Engineer: The target is a SET domain-containing protein, with this sequence: MKIKQKILQNLKNTYCKLKPSKIEGVGVYAVREIPKGKDPFFGIKNNKWHKFEIKEFKKTDKEILKLIDDFFVIEKDGSVYIPETGLNGIDISFFVNNSKKPNLKIIGDGKNEALVFKTLRKIKKGEELTVSYSTYDEKYK

The starting minibinder is: GAEEIKARLDAALEEAEAILAELPSGSKSYQKILELVRQGRRDLPSYVEMEPDQQHAFAQTVNLALVAARVLREANQQ

A model of the two together, with the target as the first chain:
Amino acid sequence: MKIKQKILQNLKNTYCKLKPSKIEGVGVYAVREIPKGKDPFFGIKNNKWHKFEIKEFKKTDKEILKLIDDFFVIEKDGSVYIPETGLNGIDISFFVNNSKKPNLKIIGDGKNEALVFKTLRKIKKGEELTVSYSTYDEKYK
Amino acid sequence: GAEEIKARLDAALEEAEAILAELPSGSKSYQKILELVRQGRRDLPSYVEMEPDQQHAFAQTVNLALVAARVLREANQQ
Repeated sequence: MKIKQKILQNLKNTYCKLKPSKIEGVGVYAVREIPKGKDPFFGIKNNKWHKFEIKEFKKTDKEILKLIDDFFVIEKDGSVYIPETGLNGIDISFFVNNSKKPNLKIIGDGKNEALVFKTLRKIKKGEELTVSYSTYDEKYK
Repeated sequence: GAEEIKARLDAALEEAEAILAELPSGSKSYQKILELVRQGRRDLPSYVEMEPDQQHAFAQTVNLALVAARVLREANQQ
């Protein structure tokens, strides 16, 4: 597939935009209906994501821990996925807010490959997308 | 060209900085935007020498920072 055709195909998969959040500051909102089980951020991924266990950060600098807590999701089982490029490959999914009743889940692919999101149900146009996550300080203080 | 794009990214960072200067600094969204702006300022001098895919990723990050800053300003006006 030529690169221009791939770009046009990716534009057709645009599901989300940033808007003022009812939860906190900036949020991610559906611009159209999103089916259950869909990755709303699907597109050309140019990063490899690596799975870390939270215990791997015991000797990590507090400043780095804050960046991890600010930009990456710590799963309930203590795993966190971080891309090889760090902050240089950020997309709008980094502004997805936390909720106790989320409509979105993060699924790792089990290897150093792409991070995958999946909707937990059909998402109506205009709904805010949310995940459930823990912070490092809340979990390990 | 690349110099013209660099100038537009510089202007985008300037606008994002001006927006952040007017807003309370305590929110998680604010801190995320600030870190993207800081990265943008750190890397902008090298933009023209970046590889094309690095240029695109950098521009995407700068543009995201500006869009997010504008949205945060809107949130604080409510």

Analyst: Every structure and binding outcome here comes from prediction, and none is measured.

Engineer: In the binder, Lys32 hydrogen-bonds to the backbone of target Asp70 and Phe94, Glu35 rests on target Leu67 and Phe71, and Val67 grazes target Leu18. Does K32F/E35D/V67L strengthen or weaken the complex?

Analyst: It weakens the predicted complex greatly, so the start remains the parent sequence. The new Phe32 lies against target Phe71, Phe94 and Phe95, and binder Leu67 meets target Leu18. Binder Asp35 forms a salt bridge with target Lys66 but sits near target Asp70. That repulsion may contribute, though the edits' effects can't be separated.

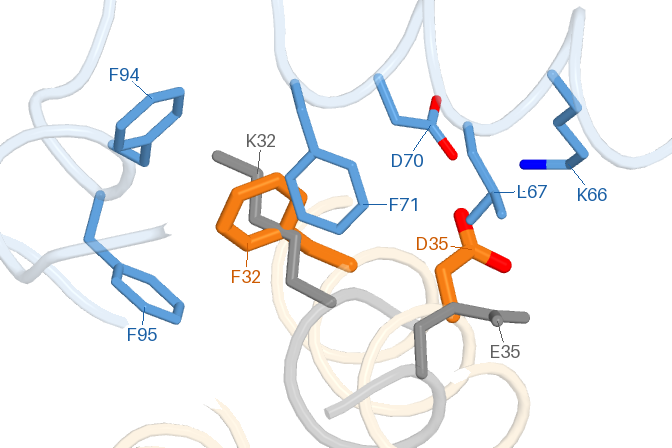
K32F/E35D beside target Lys66, Asp70, Phe71, Phe94 and Phe95, with old side chains gray, new ones orange and target residues blue. Dashes in these pictures mark polar contacts in a single prediction; the discussion ignores those that don't recur across predictions.

Engineer: Binder Ile33, in helix 2, touches target Phe95. Is the I33N candidate worth synthesizing for tighter binding?

Analyst: No, it's predicted to bind worse. Asparagine makes no lasting target contact, probably because its polar amide is a poor partner for a hydrophobic ring.

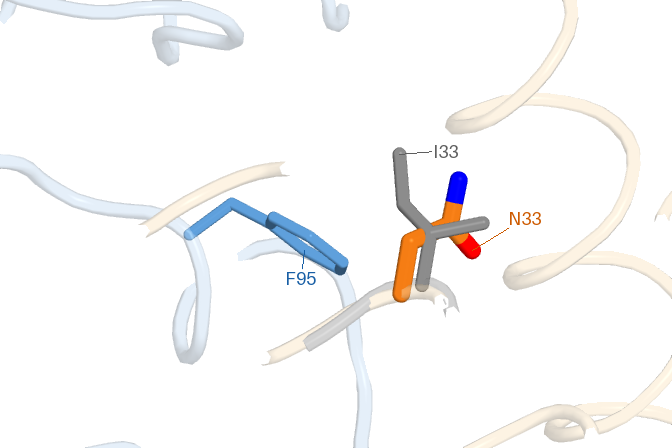
I33N beside target Phe95.

Engineer: Binder Asn63, in helix 3, has no stable contact with the target. What's the binding outcome of N63K?

Analyst: A predicted improvement, and this candidate becomes the parent sequence. The lysine hydrogen-bonds to the backbone of target Asp69 and Phe72 and lies along Asp70, Phe71 and Phe72. Its length probably lets it reach carbonyls that asparagine cannot, outweighing a lost contact between binder Leu64 and target Ile92.

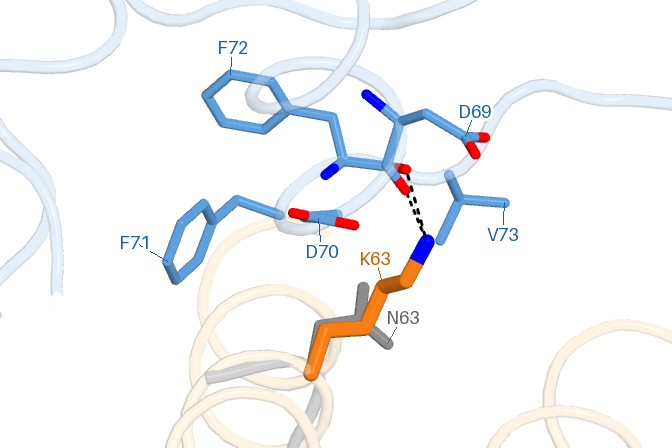
N63K near target Asp69, Asp70, Phe71 and Phe72, with the old binder laid onto the new pose.

Engineer: Binder Ser29, in helix 2, hydrogen-bonds to target Glu24 and Val26 and nestles against Gly25. Is S29Y something I'd regret ordering?

Analyst: Probably; predicted binding gets much worse. Tyrosine still touches that stretch and reaches target Asn97, but loses several of serine's hydrogen bonds. The binder shifts, and its Glu4 and Arg8 let go of target Lys76 and Ile74. The ring seems too bulky for this spot.

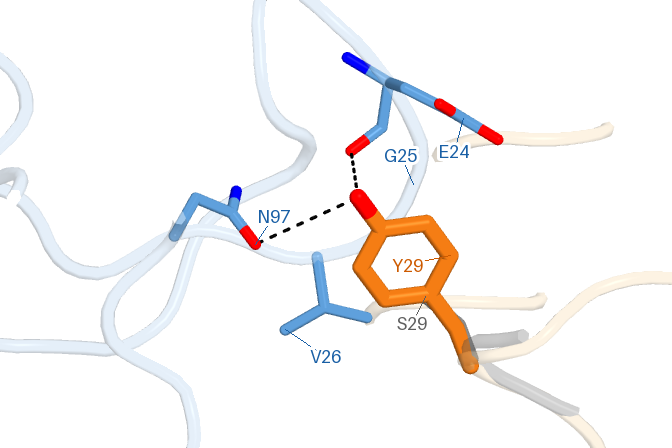
S29Y near target Glu24, Gly25, Val26 and Asn97, with the old binder laid onto the new pose.

Engineer: Binder Glu4 pairs with target Lys76, binder Ile33 touches target Phe95, and binder Val71 sits against target Leu18, Lys19, Pro20 and Val26. Hypothetically, would E4K/I33W/V71E make binding worse or better?

Analyst: Far worse in the prediction, which can't place the binder reliably, so there are no new contacts to read. Charge reversal, added bulk and a carboxylate on a largely hydrophobic patch are all plausible causes.

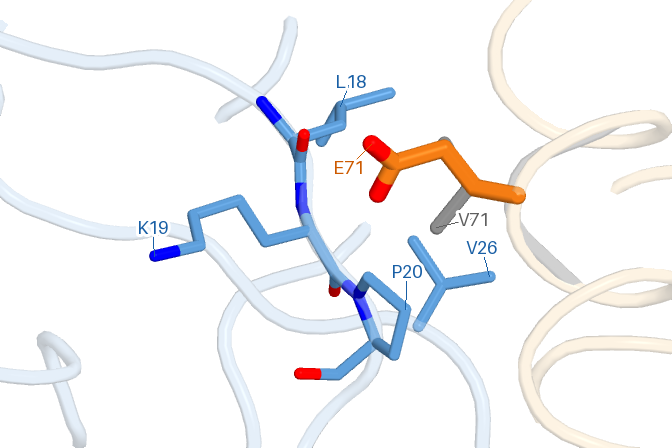
V71E near target Leu18, Lys19, Pro20 and Val26, with the candidate laid onto the earlier design's pose.

Engineer: Binder Lys32 now contacts target Phe94 and Phe95, binder His56 lies against target Trp49 and Tyr81, and binder Ala59 brushes target Val73. Is it true that K32R/H56G/A59L would leave binding unaffected?

Analyst: No, modelled binding would drop. The binder shifts, with its arginine bonding to the backbone of target Asp70, while neither the glycine nor the leucine holds a contact. Losing histidine's aromatic packing may matter, as may putting a flexible glycine in a helix, but no single edit can be blamed.

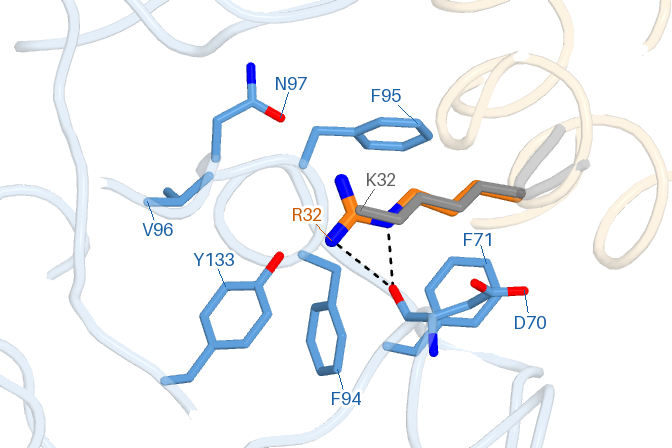
K32R near target Asp70, Phe71, Phe94 and Phe95, with the old binder laid onto the new pose.

Engineer: Binder Glu74, late in helix 3, leans on target Pro20. Does E74L strengthen or weaken the complex?

Analyst: It's predicted to weaken it. Leucine only grazes the proline, and binder Asp53 loses contact with target Trp49. Extra hydrophobicity apparently buys nothing where the side chain fits less closely.

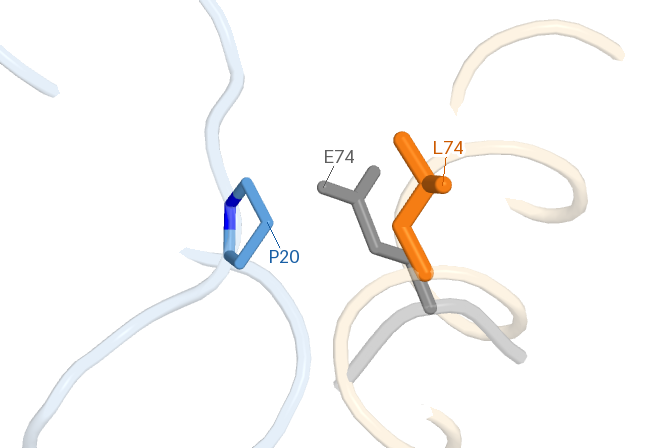
E74L beside target Pro20.

Engineer: Binder Lys28 hydrogen-bonds through its backbone to target Glu24. Is K28H worth synthesizing?

Analyst: Probably not; computed binding looks unchanged, and the parent sequence keeps lysine. Histidine makes the same bond, likely because that bond needs no particular side chain.

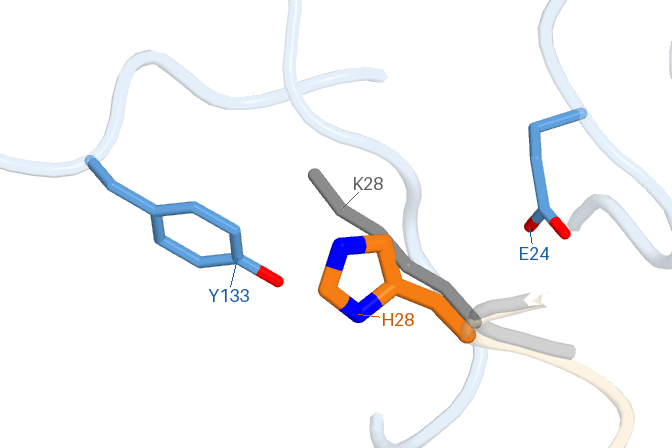
K28H near target Glu24 and Tyr133.

Engineer: Binder Glu35 now skims target Phe94, binder His56 touches target Trp49 and Tyr81, and binder Leu64 rests on target Phe71 and Phe95. What's the outcome of E35I/H56F/L64R?

Analyst: A large predicted reduction. Isoleucine reaches target Leu67, but phenylalanine fails to keep histidine's contacts, and arginine leaves both rings and only brushes target Asp91 and Ile92. A charge in that hydrophobic patch is a likely cost, though it isn't isolated here.

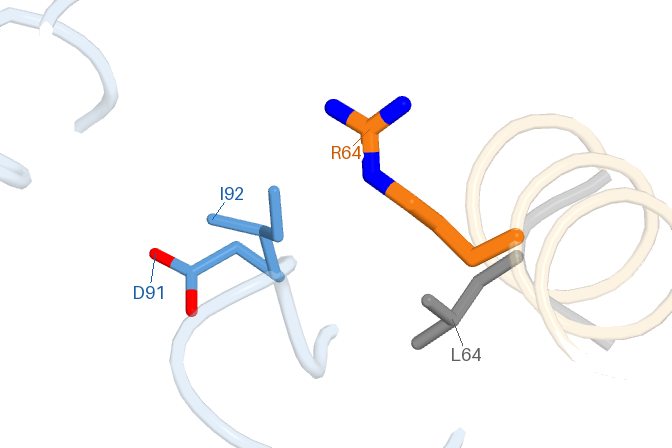
L64R near target Asp91 and Ile92, with the old binder laid onto the new pose.

Engineer: Binder Val71, in helix 3, covers target Leu18, Lys19, Pro20 and Val26. Would I regret ordering V71P?

Analyst: Probably; binding is expected to get far worse. The contact with target Pro20 goes, the binder moves, and its bonds to target Lys76 and Ile74 break. Proline lacks the backbone NH that a helix uses, so it likely distorts helix 3.

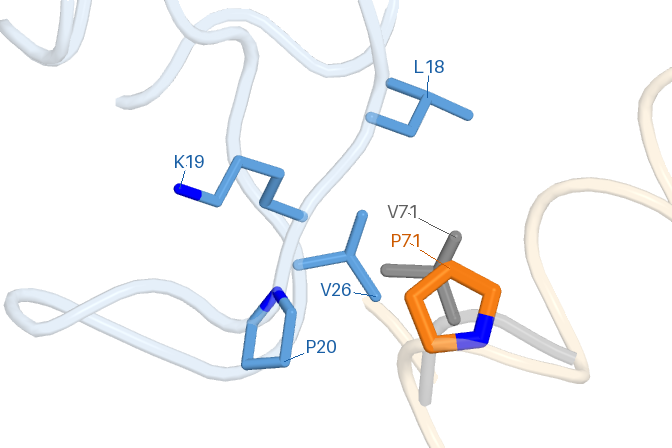
V71P near target Leu18, Lys19, Pro20 and Val26, with the old binder laid onto the new pose.

Engineer: Binder Thr61, also in helix 3, has no consistent target partner. Would T61N make binding worse or better?

Analyst: Better, by prediction, so it joins N63K in the parent sequence. Asparagine has no consistent partner either, and the contacts don't explain the gain.

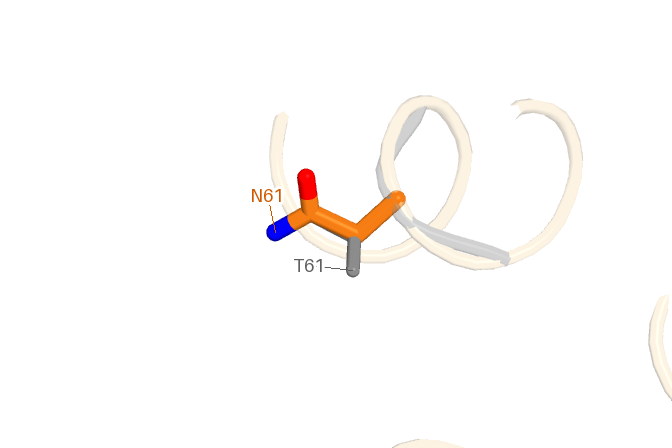
T61N, with no target residue close enough to draw.

Engineer: Binder Ala16 and Gln39 hold no target contacts, while binder Gln60 lies against target Trp49, Phe72 and Ile90. Is it true that A16T/Q39K/Q60S would leave binding unaffected?

Analyst: No, predicted binding would rise, and all three edits enter the parent sequence. Threonine and lysine make no lasting contact, and serine just skims target Trp49, Phe71 and Phe72. However, binder Asp53 gains a hydrogen bond to the backbone of target Trp49, and binder Leu64 meets target Asp91. The smaller serine may let helix 3 settle, but the credit belongs to the set.

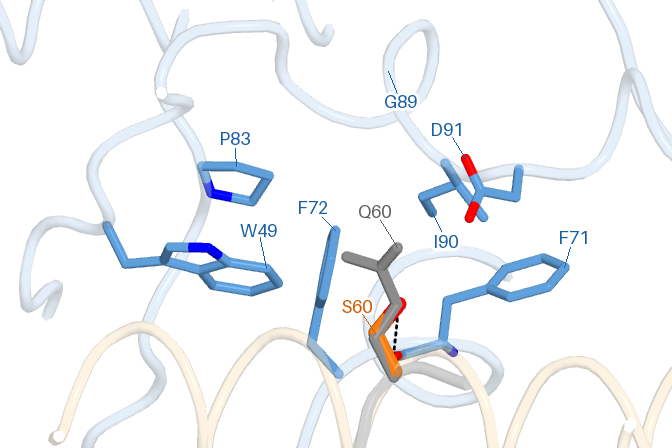
Q60S near target Trp49, Phe71, Phe72 and Ile90.

Engineer: Binder Ile5, in helix 1, touches target Val73 and Glu75. Does I5T strengthen or weaken the complex?

Analyst: It does neither in the model, so isoleucine stays. Threonine still touches the valine and hydrogen-bonds to target Glu75, which also gains a salt bridge with binder Arg8. These polar bonds may only repay the cost of displacing water.

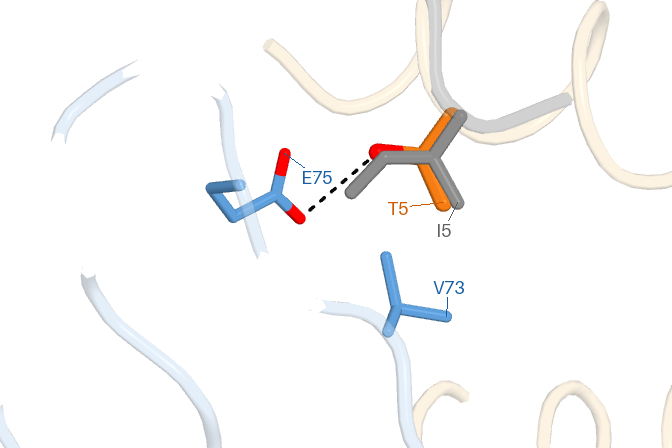
I5T beside target Val73 and Glu75.

Engineer: Binder Glu4 forms a salt bridge with target Lys76. Is E4Q worth making for tighter binding?

Analyst: Probably not; predicted binding looks unchanged, and the edit isn't kept. Glutamine gives up the bridge and finds no replacement, suggesting that this charge pair contributes little.

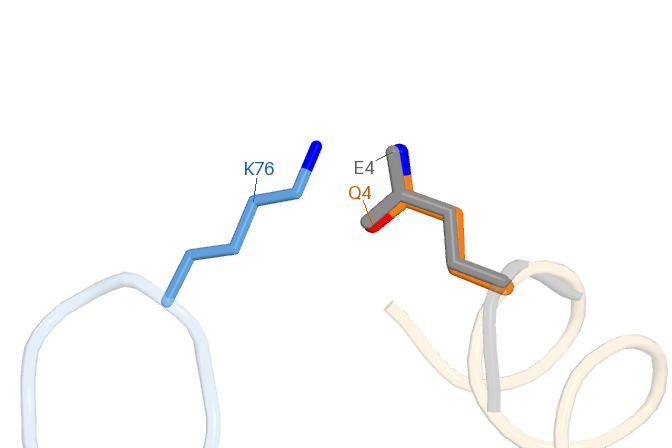
E4Q beside target Lys76.

Engineer: Binder Lys32 lies along target Phe94 and Phe95 and bonds to the former's backbone. What's the binding outcome of K32Y?

Analyst: No meaningful shift is predicted, so lysine stays. Tyrosine keeps both ring contacts without the hydrogen bond, and binder Ser27 and Ser29 each lose a bond to target Glu24. Aromatic packing may offset those losses.

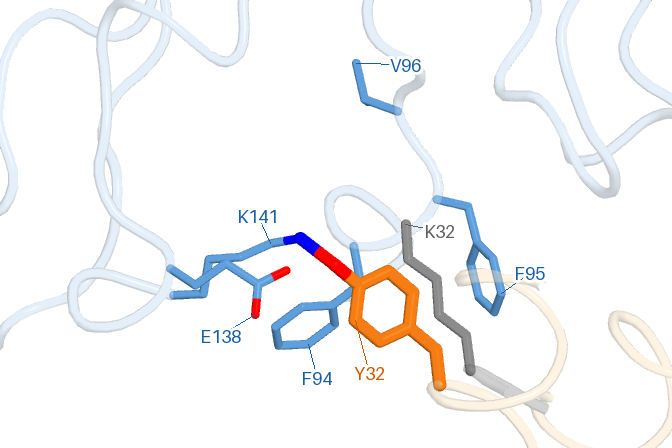
K32Y near target Phe94, Phe95 and Val96.

Engineer: Binder Glu14, in helix 1, doesn't engage the target. Is E14A something I'd regret ordering?

Analyst: Not really; computed binding is unchanged, though the edit isn't carried forward. Alanine makes no lasting contact either, as one might expect away from the interface.

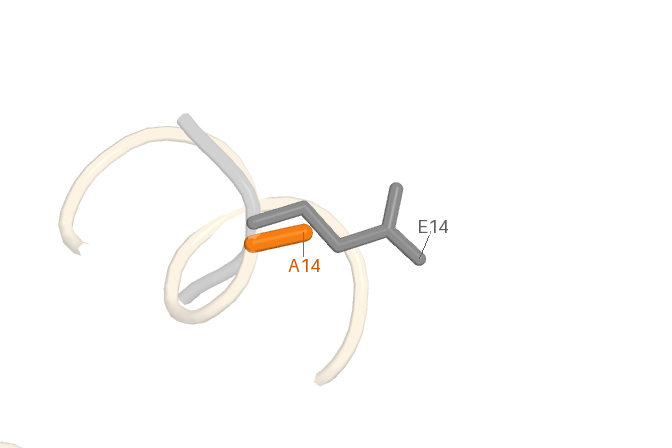
E14A, with no target residue near enough to show.

Engineer: Binder Lys63 bonds to the backbone of target Asp69 and Phe72 and runs alongside Asp70 and Phe71. Hypothetically, would K63I be worse or better?

Analyst: Much worse, the prediction says. Isoleucine holds none of those contacts, the binder shifts, and helix 1 loses its hold on target Val73, Ile74 and Glu75. Like asparagine, isoleucine lacks the long reach and charged tip that seem to anchor this region.

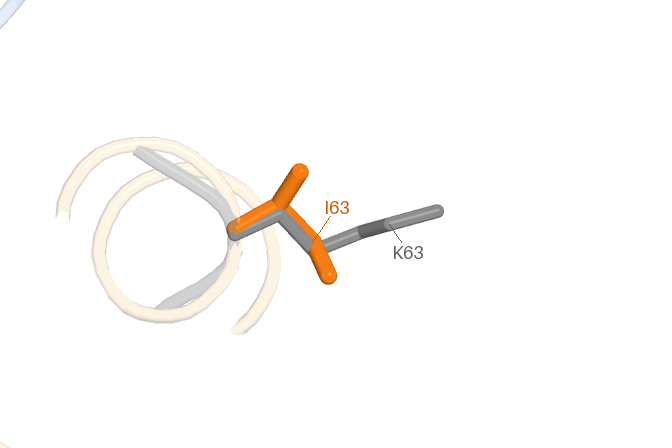
K63I, with the old binder laid onto the new pose and no target residue close enough to draw.

Engineer: Binder Lys32 contacts target Phe94 and Phe95, binder Ala59 grazes target Val73, and binder Leu72 covers target Gly25 and Val26. Is it true that K32L/A59E/L72A would leave binding unaffected?

Analyst: No, predicted binding would drop sharply. The new leucine keeps both rings and glutamate meets target Val73, but alanine scarcely reaches target Val26. Binder Ser27 and Ser29 also lose bonds to target Glu24. Since K32Y loses those without a net cost, the gap left by L72A is a plausible cause, though not a proven one.

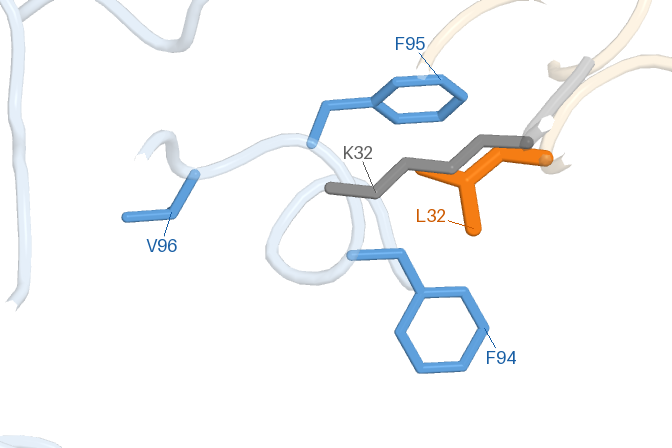
K32L near target Phe94, Phe95 and Val96.

Engineer: Which candidate comes out best overall?

Analyst: The one carrying A16T/Q39K/Q60S/T61N/N63K. It has a confidently modelled interface and is predicted to bind far better than the start. Its sequence is: GAEEIKARLDAALEETEAILAELPSGSKSYQKILELVRKGRRDLPSYVEMEPDQQHAFASNVKLALVAARVLREANQQ

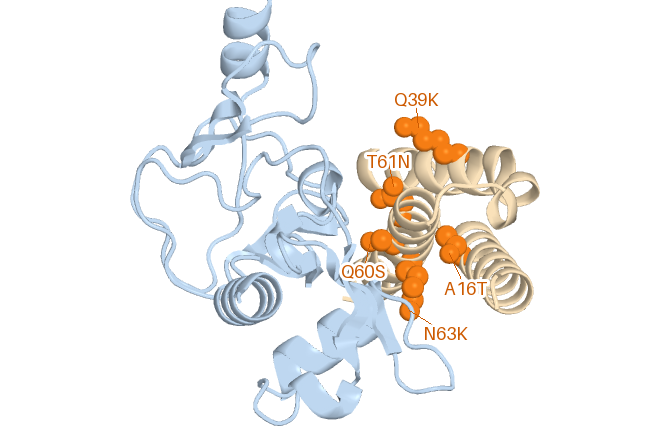
The whole final complex, with the target pale blue, the binder pale orange and side chains that differ from the start as orange spheres.

Engineer: So what does this target want from a binder?

Analyst: The predictions favor a lysine at binder position 63, reaching the backbone of target Asp69 and Phe72, and a small hydrogen-bonding serine at 29, against target Glu24 to Val26. They favor hydrophobic cover of two patches: binder Ile33, Leu36, Leu64 and Ala68 around target Phe95, and binder Val71 and Leu72 around target Val26. Binder Glu74 is preferred to leucine beside target Pro20, and binder His56 appears useful against target Trp49 and Tyr81. The evidence for positions 56, 64 and 72 comes from combined edits, and for 36 and 68 from contacts alone. T61N and the A16T/Q39K/Q60S set help for less clear reasons.

Binder positions 4, 5, 14, 28 and 32 each tolerate a substitution without predicted gain. The predictions argue against a shorter, uncharged residue at 63, bulk at 29, a polar residue at 33 and proline at 71, and more tentatively against charges in the hydrophobic patches or a small residue at 72.